The target was VLRA from Petromyzon marinus.

Target sequence: TALLGNDNVYELNLDYNQLQTLSAGVFDDLTELGTLYLNINQLKSLPSGVFDSLTKLTILQLDYNQLQSVPNGAFNALTKLETITLNVNVWDSVPHGAFDSLGKLETITLNTNNWDCSSCHILYPSDY

Starting nanobody, numbered sequentially along the chain: QVQLVESGGGSVQAGGSLRLSCAASGTTFDDYLIGWFRQAPGKEREGVAALLAKVDTTYYADSVKGRFTVSLDNAKNTVYLQMNSLKPEDTALYYCAAKDPRKSYGMGASDFDYWGQGTQVTVSA

Predicted starting complex, target first:
Amino acid sequence: TALLGNDNVYELNLDYNQLQTLSAGVFDDLTELGTLYLNINQLKSLPSGVFDSLTKLTILQLDYNQLQSVPNGAFNALTKLETITLNVNVWDSVPHGAFDSLGKLETITLNTNNWDCSSCHILYPSDY
Amino acid sequence: QVQLVESGGGSVQAGGSLRLSCAASGTTFDDYLIGWFRQAPGKEREGVAALLAKVDTTYYADSVKGRFTVSLDNAKNTVYLQMNSLKPEDTALYYCAAKDPRKSYGMGASDFDYWGQGTQVTVSA
């Protein structure tokens, strides 16, 4: 038995780790996680369903990676999500409706031109 | 105090090459996003290339992809911009800049905290 209380897995910080991939299911046991930092890595893709167990997540950071797209429904389970950062990637497209189910979402950072400071917007849900 | 000093600018004929250097003091580049910007007369400052040193990730403006390469020498705490196949439209004052990527979300000029004084690159036809 791990010496884990509920507060041992509230936040997982994997930023600055040169991660190139994620194993599908790597987060499946972290059902109490509120904050996940994956920013500042080398991720090129996300496994389908990789976030599906994180139903309490309020903050997801994926900025400063190499993502071109996300799987269909990648964020659908994150119904408590308040902040997602997707800026500074190499986006070809973001699936239509990727954030439609996220009723508590307050902050989305997404740009298609990484160099435009005025496009370093915080995209609020009403602007998506 | 973080200070950035550029060098290596000069005049070159079209098709030539130059390598710019940006040496830092007062910090290391390891936790920083290091950017190269340029400003031609009468134009706004534009981003050219950037390096996120800790994860060895580079970014390039479309106008320079395939011609410019950014790299880091950690031992010398110096970032380089190798500029190949230079064109007259590359003529500009080139700046090195640095930011903590955790403080803001973008790579625009206004997102950078520390700036060098600039080094001139002139490309003649």

All structures and binding changes here were computational predictions, and none was checked by experiment.

## Mutant 1

We began with D31N/Y59R/S110R. Asp31 in CDR1 hydrogen-bonded to the target's Tyr16 backbone, Tyr59 in CDR2 lay against target Val88, and Ser110 in CDR3 grazed target Cys117. The result was a predicted loss, so the parent sequence stayed. No reliable pose emerged, perhaps because charged arginine suited the valine poorly.

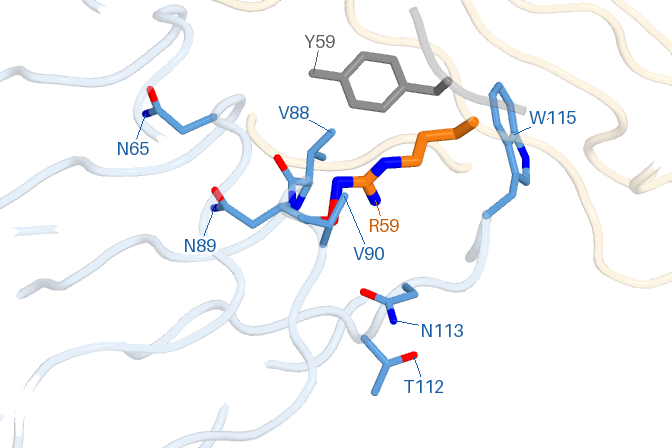
Y59R near target Asn65, Val88 and Asn89, with the old side chain gray, the new orange and the target blue. Each close-up shows one of several predicted models, with close polar atoms joined by dashes; only those that persist from model to model count as bonds in the text.

## Mutant 2

In A50I/K54W/T57S, all in CDR2, Ala50 met target Trp115. Lys54 rested on target Tyr16 and bonded to the Gln18 backbone, while Thr57 brushed target Asn41, Gln42 and Gln66. The calculation disfavored this mutant and could not place it confidently. Either larger side chain may have crowded the interface.

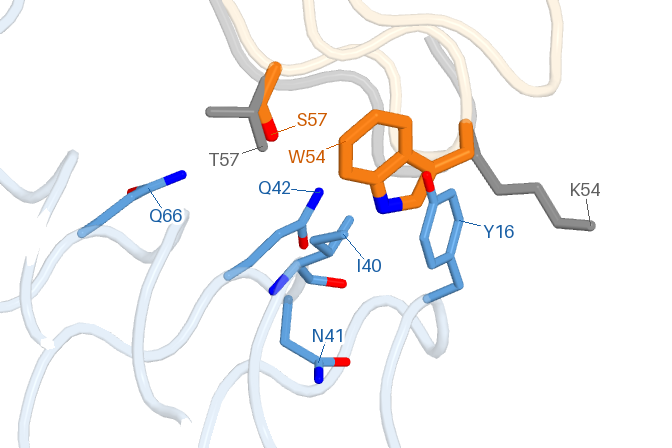
K54W/T57S overlaid on the parent pose, near target Tyr16, Gln42 and Gln66.

## Mutant 3

P101I/R102H/G106S changed CDR3. Pro101 sat against target Ile40 and Tyr64, Arg102 formed a salt bridge with target Asp15 and leaned on Tyr16, and Gly106 bonded to the target's Tyr64 backbone. This was a poorer predicted binder, with an uncertain pose. Histidine probably could not sustain the salt bridge, and replacing proline and glycine may have reshaped the loop.

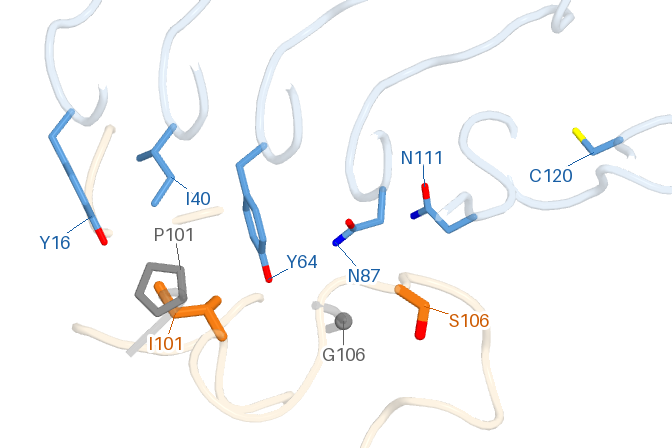
P101I/G106S near target Ile40, Tyr64 and Asn87.

## Mutant 4

Next came Y59Q/D100G/Y105S. Tyr59 covered target Val88, and Asp100 skimmed target Tyr16. Tyr105 lay across target Thr85, Asn87 and Thr109, with a backbone hydrogen bond to Asn87. The edits were expected to reduce affinity. Without a dependable pose, the cost could not be assigned to either lost ring or to the more flexible glycine.

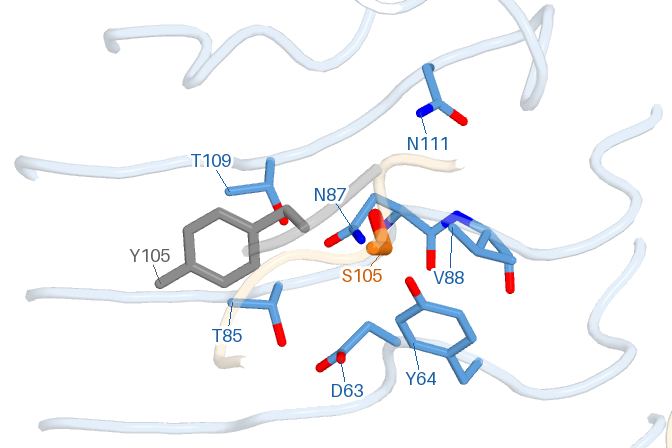
Y105S overlaid on the parent pose, near target Thr85, Asn87 and Thr109.

## Mutant 5

K54R/T57S/D111Y replaced Lys54, beside target Tyr16 and Gln18, and two residues in faint contact: Thr57 near target Gln66 and Asp111 near target Cys117. A weaker binder was expected. The pose was unresolved, and the contacts offered no explanation, though Asp111 underwent the largest chemical change.

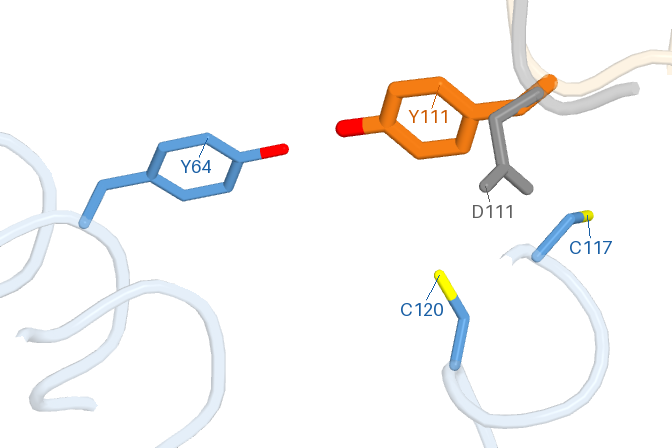
D111Y overlaid on the parent pose, near target Tyr64, Cys117 and Cys120.

## Mutant 6

Y59S/Y105V/G106D altered the residues facing target Val88, Asn87 and Tyr64, respectively. The calculation disfavored it, leaving the starting nanobody as the parent sequence. No trustworthy pose was found. Serine may have uncovered the valine, or aspartate may have needed room that glycine had not.

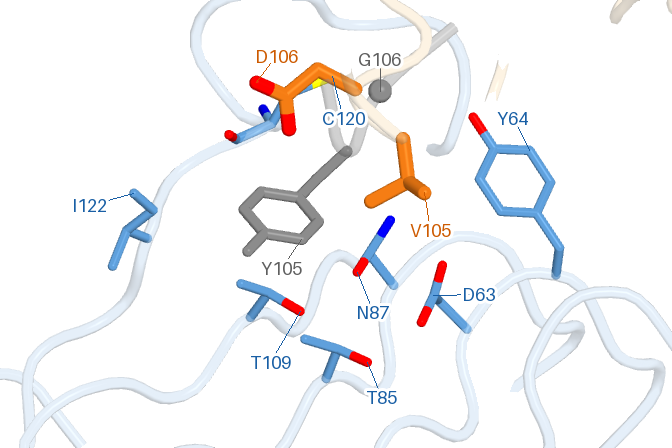
Y105V/G106D overlaid on the parent pose, near target Tyr64, Thr85 and Asn87.

## Mutant 7

In D30N/K99L/G108A, Asp30 grazed target Tyr16, Lys99 hydrogen-bonded to target Tyr64, and Gly108 brushed target Asn114, Trp115 and Cys117. This gave a predicted gain and became the parent sequence.

Asn30 made no lasting contact and Leu99 only skimmed Tyr64, but Ala108 settled against Cys117. The binder's framework Phe37 now met target Trp115, and its Thr57 bonded to target Gln66. Binder Leu52, Val55 and Met107 lost packing against target Ile40, Tyr16 and Tyr64, respectively. Added nonpolar contact around Trp115 and Cys117 may have outweighed those losses.

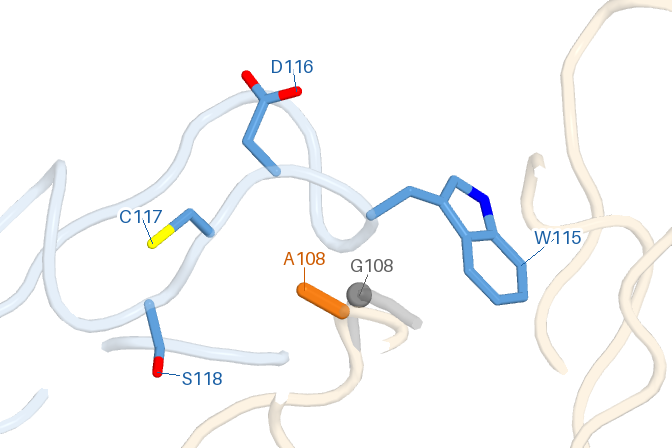
G108A near target Trp115, Asp116 and Cys117.

## Mutant 8

L99V/S104A/G106Y centered on target Tyr64, which Leu99 touched lightly and Gly106 held by a backbone hydrogen bond. Ser104 grazed it and target Asp63. A large predicted loss followed, and the edits were dropped. The pose was uncertain, possibly because a ring could not fit in glycine's place.

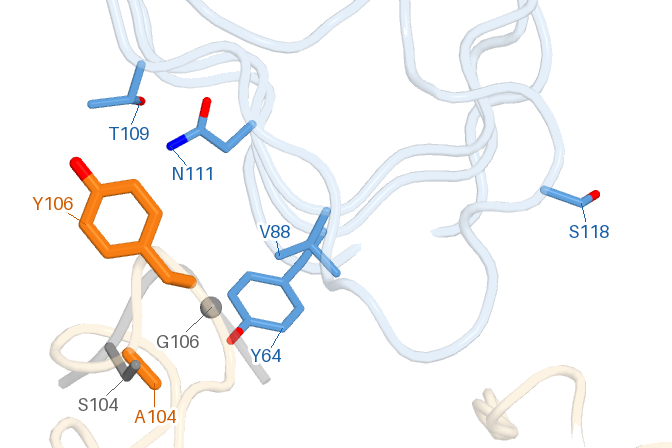
G106Y/S104A near target Tyr64, Val88 and Thr109.

## Mutant 9

With Y59V/Y105I/G106P, the old residues were Tyr59 on target Val88, Gly106 at target Tyr64, and Tyr105, which now lay on target Asp63 and Thr109 while bonding to Asn87. This was a far poorer predicted binder, lacking a reliable pose. Proline restricts the backbone and has no amide hydrogen, so it may have disrupted the loop's bonding.

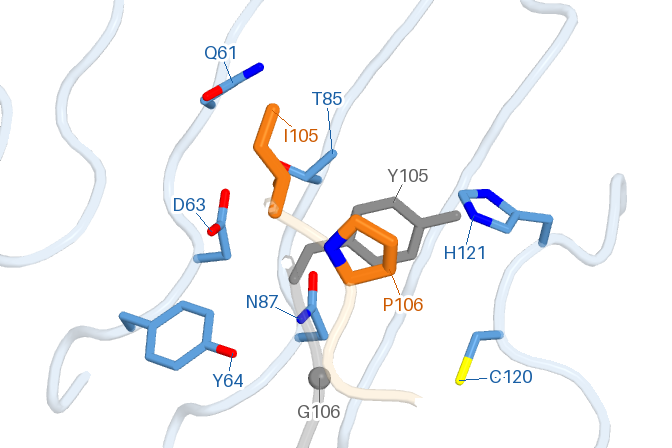
Y105I/G106P near target Asp63, Tyr64 and Asn87.

## Mutant 10

L52F/R102N/M107Q replaced Leu52 against target Tyr64, Arg102 at target Asp15 and Tyr16, and Met107 among target Val88, Asn114 and Trp115. It was expected to reduce affinity sharply. No firm pose emerged, but asparagine could not form a salt bridge, and polar glutamine probably suited the largely nonpolar patch poorly.

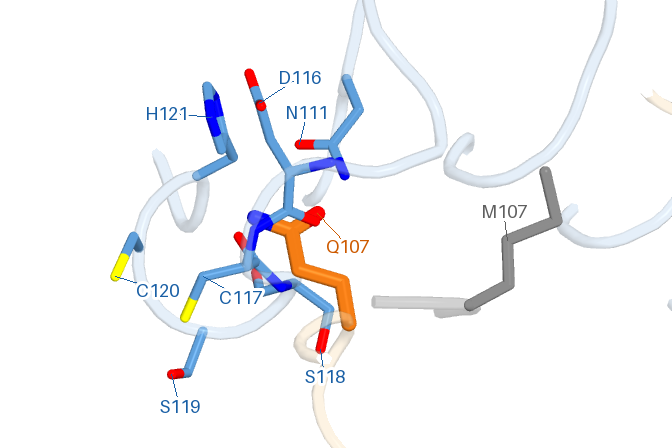
M107Q overlaid on the parent pose, near target Asn111, Asp116 and Cys117.

## Mutant 11

In Y32K/L52F/G106H, Tyr32 brushed target Tyr16, while Leu52 and Gly106 both contacted target Tyr64. The calculation strongly disfavored the mutant and left its placement unclear. Two new rings around Tyr64 may have caused crowding.

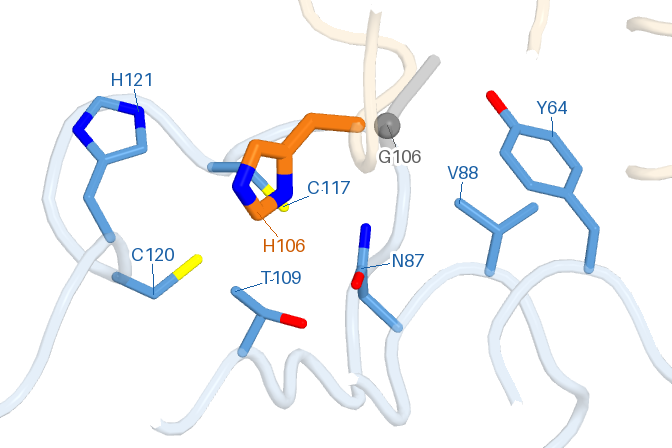
G106H near target Tyr64, Asn87 and Val88.

## Mutant 12

L33W/D56N/Y105L changed Leu33 and Asp56, which grazed target Tyr64 and Gln42, respectively, and Tyr105, on target Asp63, Asn87 and Thr109. A much weaker binder was expected. With the pose unresolved, tryptophan's bulk beside Tyr64 was only a suspect.

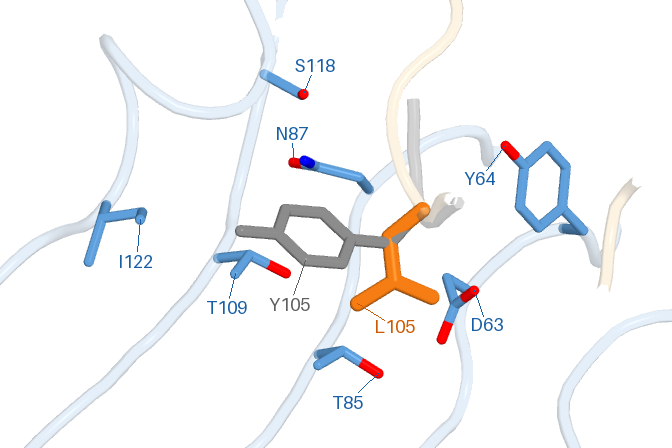
Y105L overlaid on the parent pose, near target Asp63, Asn87 and Thr109.

## Mutant 13

D56T/Y59I/G106V involved Asp56 near target Gln42, Tyr59 on target Val88, and Gly106 at target Tyr64. The predicted loss was large, and no dependable pose was found. Branched valine may have strained the backbone, while isoleucine lacked tyrosine's reach and hydroxyl.

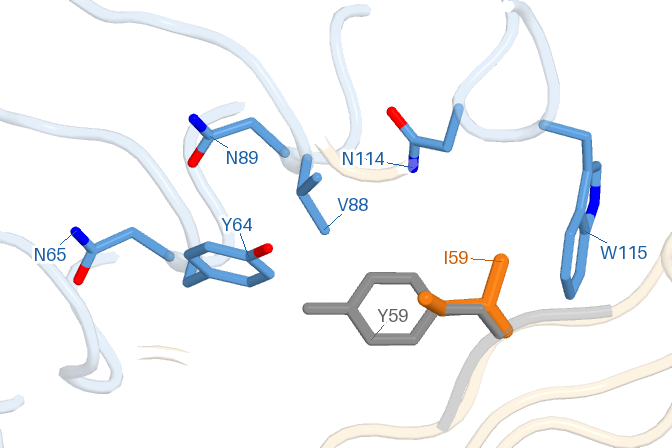
Y59I overlaid on the parent pose, near target Asn65, Val88 and Asn89.

## Mutant 14

L33E/Y59R/Y105R replaced Leu33 near target Tyr64, Tyr59 on target Val88, and Tyr105 on target Asp63 and Thr109. These edits were expected to reduce affinity greatly. The model gave no reliable placement, perhaps because three new charges would have had to shed water at the interface.

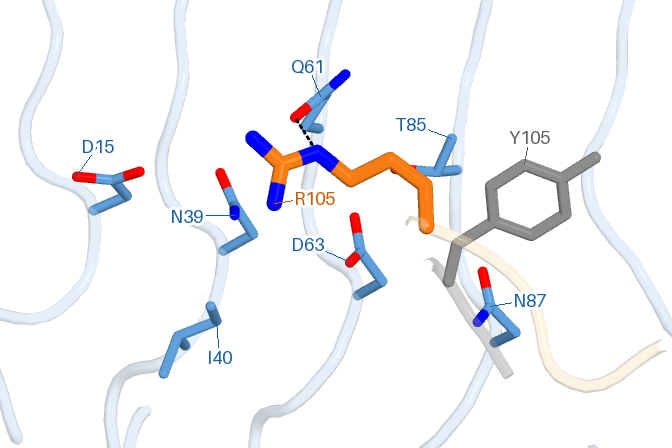
Y105R near target Asp63, Thr85 and Asn87.

## Mutant 15

In V55Q/P101W/G106Y, Val55 nestled among target Gln18, Ile40, Asn41 and Gln42, with a backbone hydrogen bond to Gln42. Pro101 met target Ile40 and Tyr64, and Gly106 bonded to the latter. This was a much poorer predicted binder, so mutant 7 remained the parent sequence. The pose was uncertain, and all three replacements may have been too large.

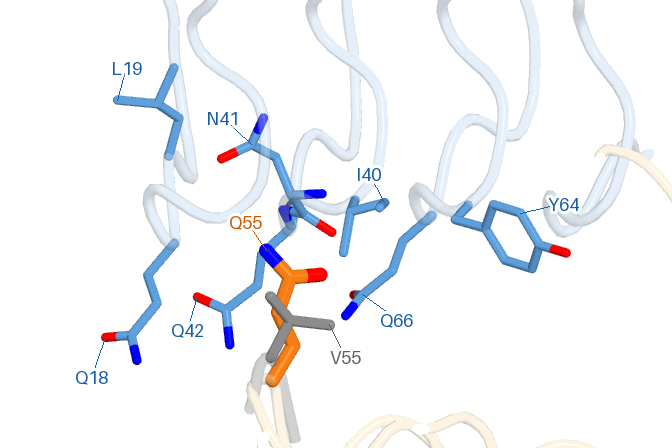
V55Q overlaid on the parent pose, near target Gln18, Ile40 and Gln42.

## Mutant 16

For N30D/D31N/T57N, Asn30 had no stable contact, Asp31 bonded to the target's Tyr16 backbone, and Thr57 bonded to target Gln66. The calculation favored this mutant, which became the parent sequence.

The restored Asp30 grazed Tyr16, and Asn31 kept the backbone bond. Asn57 lay against Gln66 and bonded to the target's Asn41 backbone. Binder Tyr59 gained a bond to the target's Asn65 backbone, and binder Leu52 regained target Ile40. Asparagine's longer reach at 57 may have helped seat CDR2. D31N's presence here also suggested that other edits had hurt mutant 1.

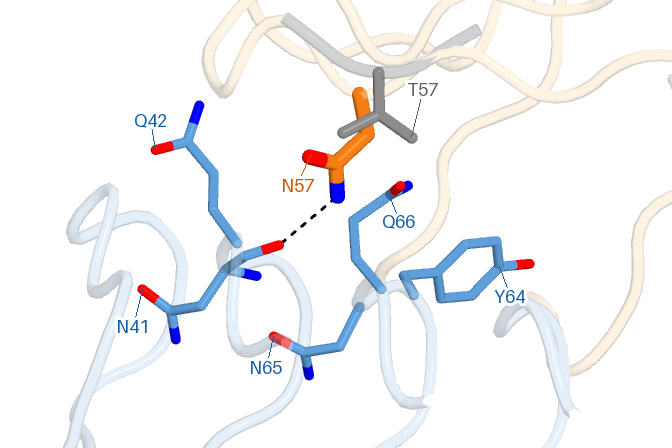
T57N near target Asn41, Asn65 and Gln66.

## Mutant 17

In L52V/K54R/Y105S, Leu52 lay against target Ile40 and Tyr64. Lys54 rested on target Tyr16 and bonded to the Gln18 backbone, while Tyr105 covered target Thr85 and Thr109 and bonded to Asn87. The mutant was expected to be a stronger binder and was kept.

Val52 only brushed Ile40, Arg54 preserved lysine's contacts, and Ser105 retained just the backbone bond. Binder Leu33 now packed against target Tyr64, and binder Asn57 bonded to that tyrosine's backbone. Smaller side chains may have let the loops settle closer. Y105S and K54R had appeared in disfavored mutants 4 and 5, so their effects probably depended on the surrounding sequence.

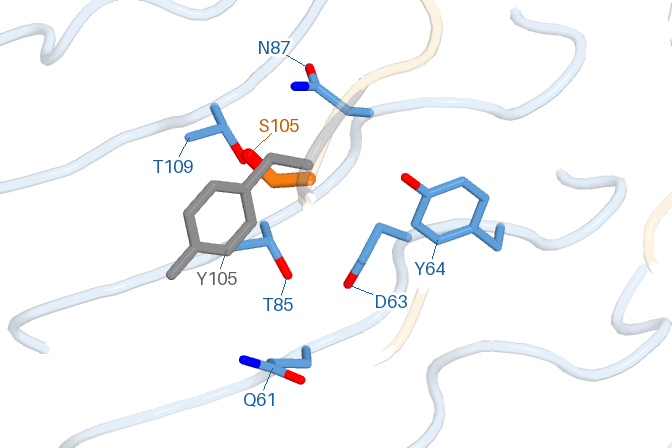
Y105S near target Thr85, Asn87 and Thr109.

## What the predictions favored

Mutant 17 was the best design overall, carrying D31N/L52V/K54R/T57N/K99L/Y105S/G108A. It was a far better predicted binder than the start, with moderate confidence in its interface.

Final sequence: QVQLVESGGGSVQAGGSLRLSCAASGTTFDNYLIGWFRQAPGKEREGVAALVARVDNTYYADSVKGRFTVSLDNAKNTVYLQMNSLKPEDTALYYCAALDPRKSSGMAASDFDYWGQGTQVTVSA

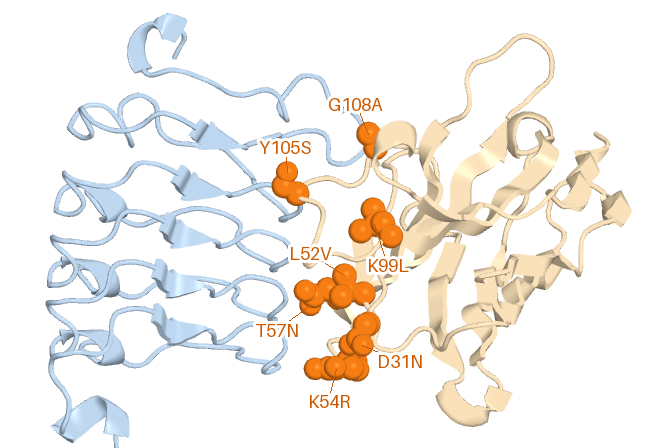
The final complex, with the target pale blue, the binder pale orange and the changed side chains as orange spheres.

Because edits always came in threes, no single one was isolated. Taken together, the predictions favored nonpolar contact with the target's Ile40, Tyr64, Val88, Trp115 and Cys117. The binder supplied it through Leu33, Phe37, Ala50, Val55, Tyr59, Pro101, Met107 and the small Ala108.

They also favored hydrogen bonds involving backbone atoms. The binder's Asn31, Arg54, Val55 and Ser105 reached target Tyr16, Gln18, Gln42 and Asn87, respectively, and its Ser104 and Gly106 reached target Tyr64. The polar side chains of binder Asn57 and Tyr59 engaged the target's main chain at Asn41, Tyr64 and Asn65. A long, positive Arg102 complemented target Asp15, whereas binder position 105 could do without a ring.

Every mutant that replaced the binder's Gly106, Tyr59 or Arg102 was disfavored, as was every one that put a large ring at 33, 52, 54 or 101. The predictions thus favored keeping the glycine, the tyrosine and the salt bridge, and avoiding extra bulk around the target's Tyr64.